# Side-chain replacements in an antibody Fv modelled against a UPF0235 protein

Our target was the UPF0235 protein EUV02_08875 from Alphaproteobacteria, or possibly one domain of it: MTAWSMHAGSIRLAVRVSPRGGRNAVEGLREDAAGTQHLVVRVSAAPVDGEANEAVESTVAKWLGIKPRMVEIISGETARVKLLRIDGDPVALSRKLQSLTATEVAA

Our starting binder was an antibody Fv: VH: QVQLQQSGTELMRPGASVKISCKAFGYTYRNYFMNWMKQRPGQGLDWIGYIDPKSGATTNNRKFKGKATLTVDRSSSTAYMELSSLTSEDSAVYYCARSRRRTAKFEYWGQGTLVTVSA VL: DIVLTQSPTYLAVSLGQRATISCRASESLTDFGVKFLHWYQQKPGQPPKLLIYRASNLESGIPARFSGSGSRTDFTLTINPVETDDVATYYCQQYFEEPWTFGSGTKLEIK

Predicted starting complex, target first:
Amino acid sequence: MTAWSMHAGSIRLAVRVSPRGGRNAVEGLREDAAGTQHLVVRVSAAPVDGEANEAVESTVAKWLGIKPRMVEIISGETARVKLLRIDGDPVALSRKLQSLTATEVAA
Amino acid sequence: QVQLQQSGTELMRPGASVKISCKAFGYTYRNYFMNWMKQRPGQGLDWIGYIDPKSGATTNNRKFKGKATLTVDRSSSTAYMELSSLTSEDSAVYYCARSRRRTAKFEYWGQGTLVTVSA
Amino acid sequence: DIVLTQSPTYLAVSLGQRATISCRASESLTDFGVKFLHWYQQKPGQPPKLLIYRASNLESGIPARFSGSGSRTDFTLTINPVETDDVATYYCQQYFEEPWTFGSGTKLEIK
Repeated sequence: MTAWSMHAGSIRLAVRVSPRGGRNAVEGLREDAAGTQHLVVRVSAAPVDGEANEAVESTVAKWLGIKPRMVEIISGETARVKLLRIDGDPVALSRKLQSLTATEVAA
Repeated sequence: QVQLQQSGTELMRPGASVKISCKAFGYTYRNYFMNWMKQRPGQGLDWIGYIDPKSGATTNNRKFKGKATLTVDRSSSTAYMELSSLTSEDSAVYYCARSRRRTAKFEYWGQGTLVTVSA
Repeated sequence: DIVLTQSPTYLAVSLGQRATISCRASESLTDFGVKFLHWYQQKPGQPPKLLIYRASNLESGIPARFSGSGSRTDFTLTINPVETDDVATYYCQQYFEEPWTFGSGTKLEIK
């Protein structure tokens, strides 16, 4: 349903890395054919190398207003679909994600 | 080319402490956690914890709280694990293994260090 | 802590036949379609060797006769055909939550 799940002391966030062509940015939620949501993140580096992984982590951290070390790829290091762990209060993070993604959807 | 070389066999008495090492070769140390695992003879594996060599921060399995202390010397690319207050339950082979942070994908392992604790 | 129970504990298979090893988790290991389970092979006197990551992905350098499947709580490692080099103990490992845990192990022998 949502692109994230709540866990003790963290959330997990499903991310799809967008093809290159612009600056690093979060582009919003997108749903696949199976009904699974992903947060689309654009990075300038190739989406499957180590530089892209650091760019994904820092871009999401900046978007959430948190320290980069709080965002970590835990699956999909060599794939365009990645799963991130975001350390912090899961209720507060979920509320922030809902706010940030609801604005993009409403537009 | 990636290699993890562990220190040699340790023969110990109950109540002592031992510090074993894991020296890393052939990769950029900052992007990989060093993990430690315990395996008693004929038994499965227990994950002890990991250390982030960049910051020195550790996460330990609660099962090993107060037993295992993880450290690094970044200048030598060497991780250490100290086992305190040794008992016969600590007799095992101990492995280091790297992972890209919390992916827990252990592609490269040290050769193992046998620790034997006997009265 | 998540417990991984492997079956059988001991498995004897004829050369050229199929070996099937099961790993059952005490909690689901699947989140967003990601399966938080790896498989390892261990021969006596050696460290474990990674075979399969995220349930079904073959590690580089591992023969195609190894495969993995499953989701949620039930995962399977398949070796087909079994060769003499496959005599070893096999472990599943979860990283769905810390502490990361390993399965109880399955020892494969040739009949």

Every structure and binding outcome here was predicted by computer, and none was measured. I will mark heavy-chain residues H: and light-chain residues L:, and leave target residues bare. Numbering runs sequentially along each chain and follows no antibody scheme.

The site lay mostly on strands. One part comprised W4, S5, H7, R12 and A14, and another ran from E72 to S75, with L83 and R85 completing the surface. Loops contributed T2, A3, A8 and E77. At the start, CDR-H3 lay along E72, I74 and E77, while CDR-L1 covered S5, R12 and L83, and CDR-L3 reached R12 and R85.

## H:T103→R

We began in CDR-H3, where H:T103 rested against I74 and E77 and hydrogen-bonded to E77. With arginine in its place, the predicted effect was strongly positive, and this mutant became the best design so far.

The arginine kept both packing contacts, formed salt bridges with E72 and E77, and hydrogen-bonded to the backbone of I73. A long, positive side chain probably suited this spot because it could lie over the isoleucine and still reach the glutamates.

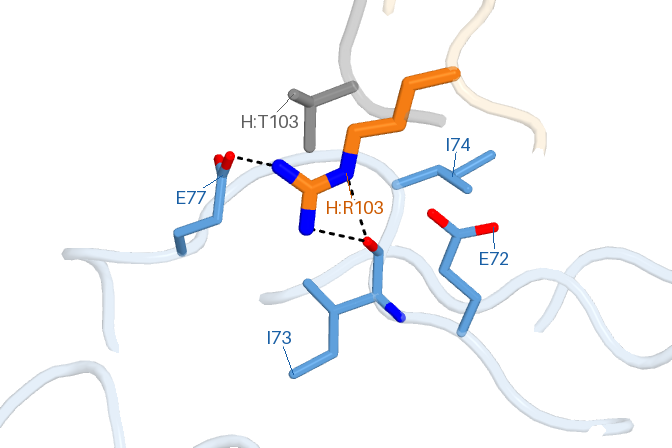
H:T103→R beside E72, I73, I74 and E77, with the old side chain in gray, the new one in orange and target residues in blue. Each close-up shows one of several predicted models, with close polar atoms joined by dashes; the description keeps to bonds found in a majority of the models.

## H:R101→G/L:D31→L

H:R101 leaned on E72 and hydrogen-bonded to the backbone of R69 and V71. In CDR-L1, L:D31 hydrogen-bonded to S5 and H7 and formed a salt bridge with R12. Replacing both had a large negative effect on predicted binding, so we kept neither.

The glycine only grazed E72, and the leucine sat against S5 and R12 with no polar bonds. H:R103 also lost its bridge to E72. A hydrocarbon seems a poor partner for serine, histidine and arginine, but this mutant alone could not divide the blame.

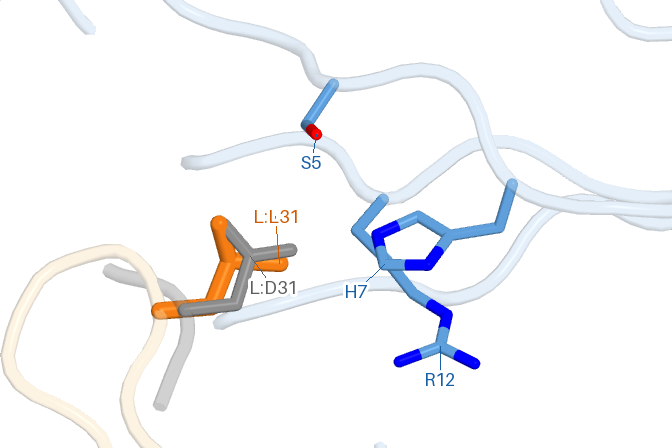
L:D31→L, shown with S5, H7 and R12.

## L:D31→E

Here the same aspartate, bonded to S5, H7 and R12, was lengthened by one carbon. The predicted effect was neutral, and the aspartate stayed.

Glutamate reproduced those bonds, although L:F96 no longer lay against R12. Apparently this polar cluster accepted a carboxylate at either length.

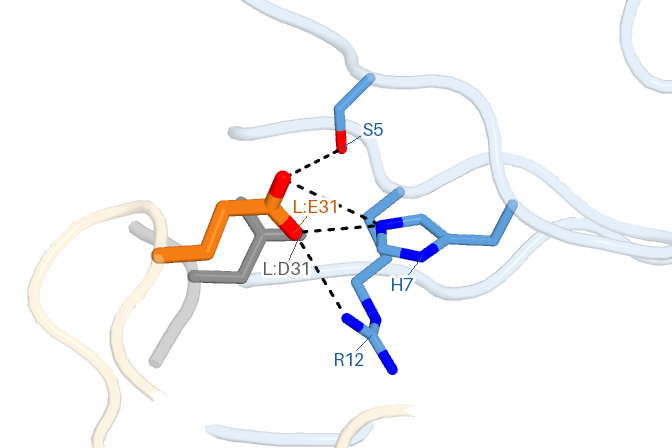
L:D31→E, shown with S5, H7 and R12.

## L:F32→L

Next door, the ring of L:F32 spread across A3, W4, S5, R12, A14 and L83. Leucine had a negative predicted effect and was not carried forward.

It held most of that patch but lost A14. Farther away, H:R103 lost its salt bridges, while L:R54 gained bonds to S75 and E77. The smaller side chain may have filled the surface less well and let the binder settle differently.

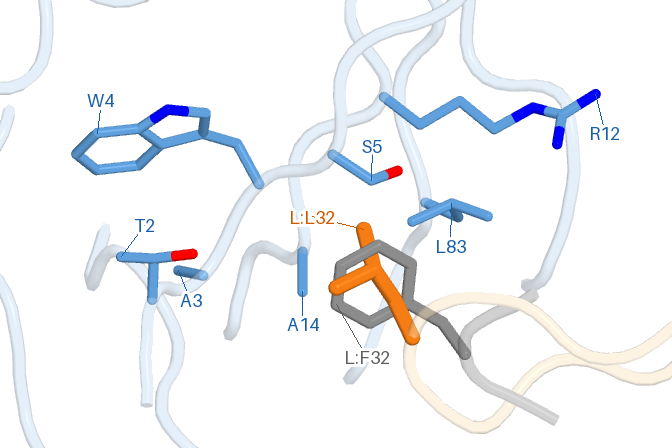
L:F32→L among T2, A3, W4, S5, R12, A14 and L83.

## H:R100→N/L:E98→A

H:R100, in CDR-H3, only brushed E72, while L:E98, in CDR-L3, formed a salt bridge with R85. The predicted effect of this pair was strongly negative, and we left it behind.

The mutant could not be placed reliably on the target, so we had no new contacts to read. Each replacement removed a charge near an opposite one, but I cannot say which mattered.

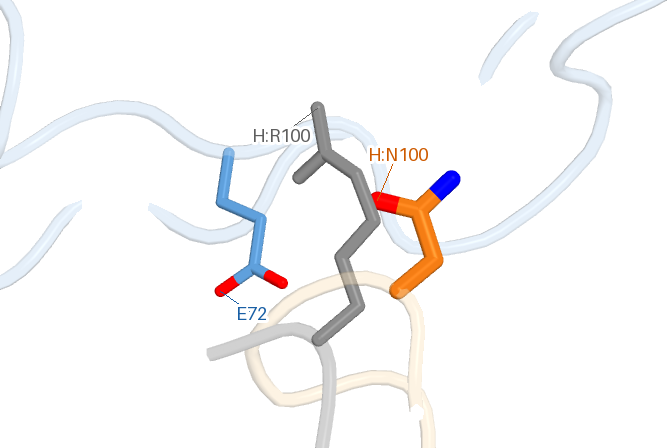
H:R100→N, shown with E72.

## H:N31→K/H:R102→H

H:N31, in CDR-H1, had no lasting contact with the target. H:R102 hydrogen-bonded to E72 through its backbone, lay against R85 and D87, and formed a salt bridge with D87, with its own charge close to that of R85. Together, the replacements had a positive predicted effect, giving us a new best design so far.

The lysine stayed clear of the target too. The histidine gave up D87, kept the backbone bond and the contact with R85, and added a hydrogen bond to E72. H:R103 lost its bridge to E72. A mostly neutral ring may have eased the repulsion from R85, though this pair did not isolate it.

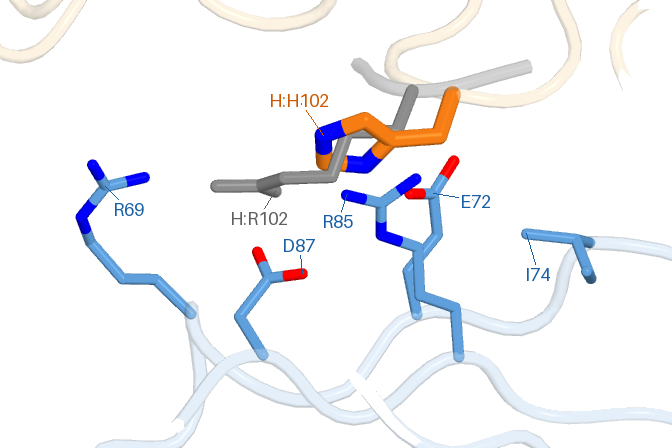
H:R102→H, shown with R69, E72, I74, R85 and D87.

## H:R101→G/L:D31→E

By now H:R101 touched E72 and bonded to the backbone of R69, and L:D31 still held S5, H7 and R12. For this combination the predicted effect was positive, and both replacements entered the best design so far.

Glutamate kept the aspartate's bonds, glycine hardly reached E72, and L:E98 lost its salt bridge with R85. The contacts do not explain the gain. Since glutamate alone had been neutral earlier, glycine may have helped by freeing the loop, but it was never introduced alone. The result also cast suspicion on the leucine in H:R101→G/L:D31→L.

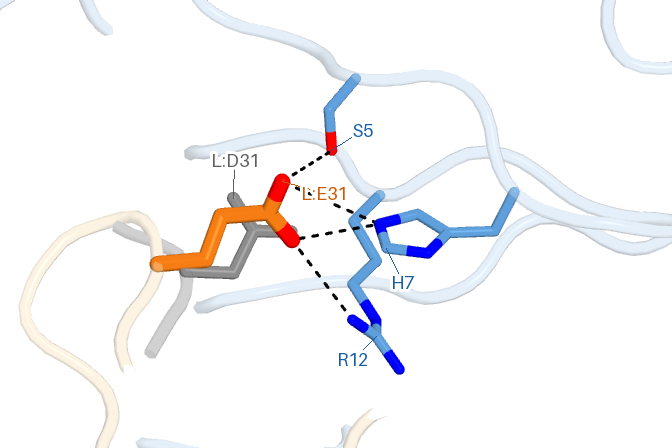
L:D31→E beside the target's S5, H7 and R12.

## H:R100→E/L:F32→L

This mutant reversed the charge of H:R100, at the fringe of E72, and replaced the L:F32 ring that stretched from A3 to L83. The effect on predicted binding was negative, and the best design so far stood.

The glutamate remained marginal to E72, while the leucine retained only R12 and L83. That shrunken footprint fitted the earlier leucine result, although an acid near E72 could also have contributed.

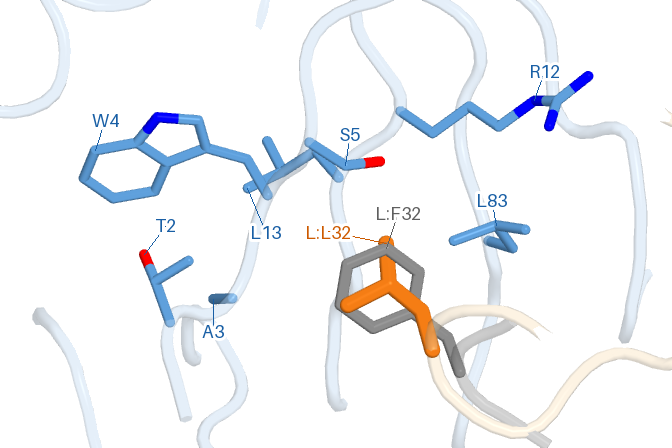
L:F32→L, shown with T2, A3, W4, S5, R12, L13 and L83.

## H:H102→R

H:H102 was hydrogen-bonded to E72 and nestled against E72 and R85. Restoring the original arginine, with nothing else changed, had a strongly negative predicted effect, so histidine stayed.

Notice that arginine made salt bridges with E72 and D87, and L:E98 regained its bridge to R85. But a positive charge once again sat beside R85. That repulsion, or the loss of the compact ring's fit, probably outweighed the added bridges.

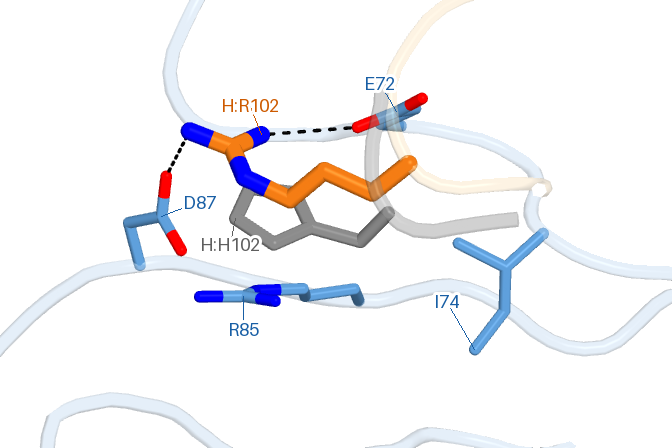
H:H102→R, shown with E72, I74, R85 and D87.

## H:G101→N

H:G101 made only glancing contact with E72. When it became asparagine, the predicted effect was large and negative, and we kept the glycine.

Asparagine pressed against E72, and no other contact changed, so the contacts offer little explanation. The loop may have needed a backbone shape that glycine adopts more easily, which would also fit the gain when glycine displaced arginine alongside L:D31→E.

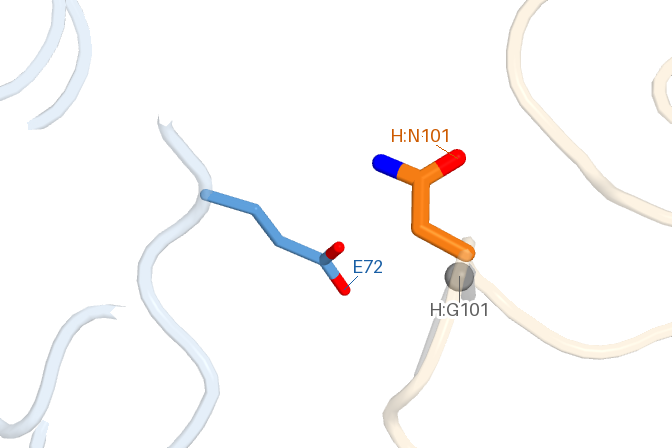
H:G101→N beside E72.

## H:K105→R

Farther along CDR-H3, H:K105 had no consistent target partner. Arginine left predicted binding essentially unchanged and was not adopted.

It just reached E77, and H:R103 gained some packing there. Exchanging one positive side chain for another at the rim seemed to matter little.

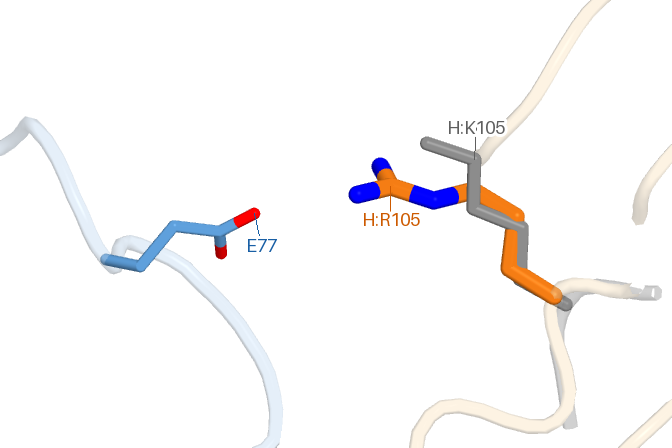
H:K105→R, shown with E77.

## H:S55→T

In CDR-H2, H:S55 stood away from the target. The predicted effect of threonine was neutral, and serine remained.

Threonine found no partner either, so its extra methyl group presumably had nothing to act on.

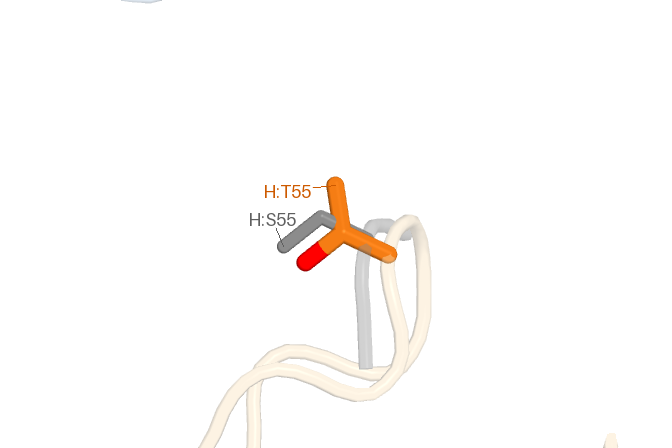
H:S55→T, with no target residue close enough to be drawn.

## L:F36→G/L:E97→R

L:F36, in CDR-L1, lay over R12, I74 and L83, and L:E97, in CDR-L3, hydrogen-bonded to H7. The pair's predicted effect was strongly negative, and neither was kept.

Glycine lost the ring's contacts, arginine traded the H7 bond for a faint approach to R12, and L:F32 slipped off R12. Uncovering hydrophobic residues and bringing a positive charge toward R12 were both plausible costs, and we could not separate them.

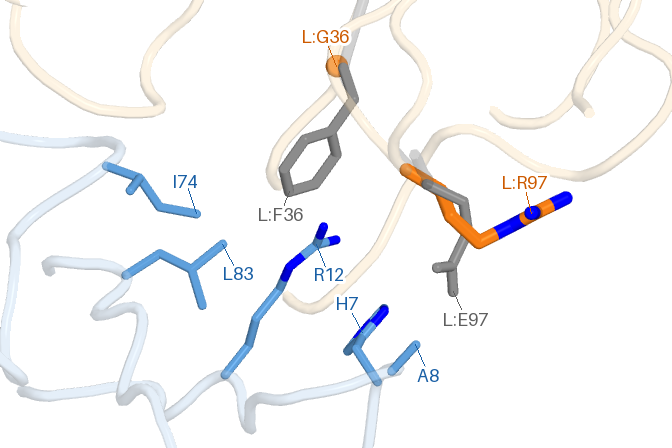
L:F36→G/L:E97→R, shown with H7, A8, R12, I74 and L83.

## H:R100→K/L:F32→I

Again the positions were H:R100, skimming E72, and L:F32, covering A3, W4, S5, R12, A14 and L83. The predicted effect came out negative, leaving the best design so far in place.

Lysine preserved the charge and the faint contact, whereas isoleucine reached only A14 and L83. The lost coverage was the likelier cause: like leucine, a branched side chain apparently could not stand in for the flat ring.

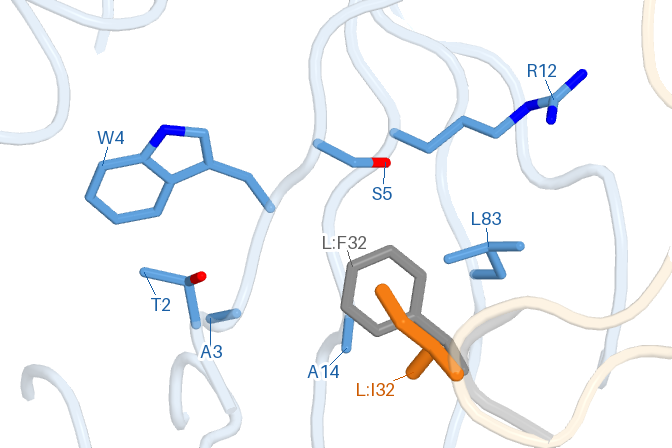
L:F32→I among T2, A3, W4, S5, R12, A14 and L83.

## H:H102→R/L:Y95→V

H:H102 held E72 and touched R85, while L:Y95, in CDR-L3, lay just within reach of R12. Changing both produced a large negative predicted effect, and we set the mutant aside.

Valine stayed peripheral. Arginine bridged to D87 but again crowded the charge of R85, and new salt bridges elsewhere, including H:D52 with R69, did not compensate. The arginine alone had already been costly, so valine's share was unclear.

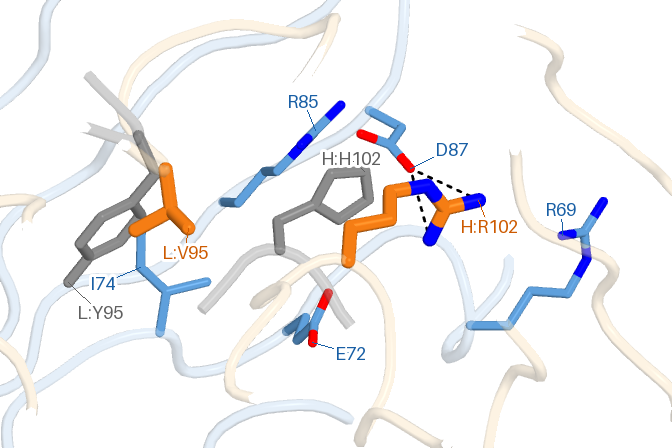
H:H102→R/L:Y95→V, shown with R69, E72, I74, R85 and D87.

## H:R103→Q/L:Y95→L

H:R103 bonded to the backbone of I73, lay on I74 and formed a salt bridge with E77, and L:Y95 still skirted R12. Here the predicted effect was negative, and both original residues stayed.

Glutamine kept the I73 and I74 contacts but offered E77 only a hydrogen bond, while leucine remained marginal. With the threonine result, this suggested that the charge mattered, although the tyrosine's loss may have contributed.

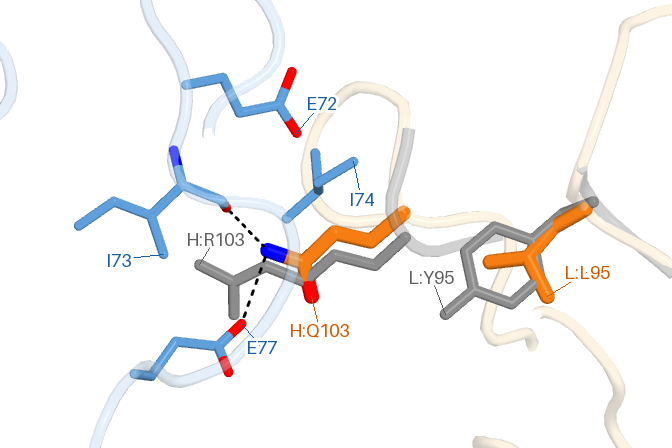
H:R103→Q/L:Y95→L, shown with E72, I73, I74 and E77.

## The final design

The best design overall carried H:N31→K/H:R101→G/H:R102→H/H:T103→R/L:D31→E. Its predicted binding was far better than that of the start, and its interface was modelled with confidence.

Its sequence was: VH: QVQLQQSGTELMRPGASVKISCKAFGYTYRKYFMNWMKQRPGQGLDWIGYIDPKSGATTNNRKFKGKATLTVDRSSSTAYMELSSLTSEDSAVYYCARSRGHRAKFEYWGQGTLVTVSA VL: DIVLTQSPTYLAVSLGQRATISCRASESLTEFGVKFLHWYQQKPGQPPKLLIYRASNLESGIPARFSGSGSRTDFTLTINPVETDDVATYYCQQYFEEPWTFGSGTKLEIK

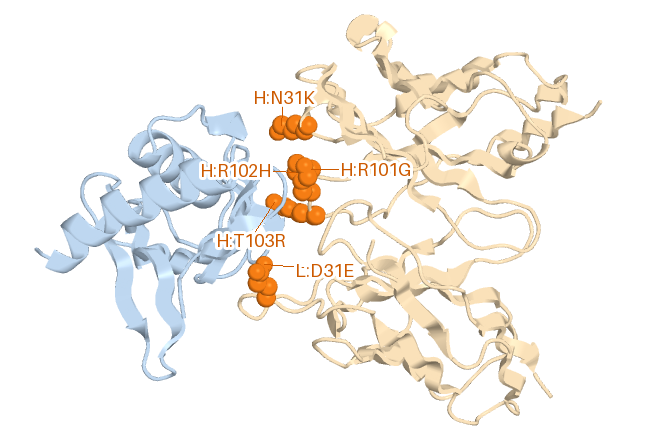
The whole final complex, with the target in pale blue, the binder in pale orange and side chains that differ from the start as orange spheres.

## What this target wants from a binder

Along E72 to E77, the predictions favored a long, positive side chain at H:103, crossing I74 to pair with E77. At H:102 they favored histidine, bonding to E72 without setting a full charge against R85, and at H:101 they favored glycine.

On the light chain, they favored an acid of either length at L:31, facing S5, H7 and R12, and an aromatic ring at L:32 to span the patch from A3 to L83. L:V34 and L:F36 added hydrophobic cover around L83, L:F96 met H7 and R12, and L:E97 bonded to H7, though none of these was tested alone.

The predictions argued against arginine at H:102, asparagine at H:101 and branched substitutes for L:F32, and, less directly, against leucine at L:31 or stripping the L:F36 ring. Conservative replacements outside the interface changed little, and extra salt bridges did not by themselves improve predicted binding.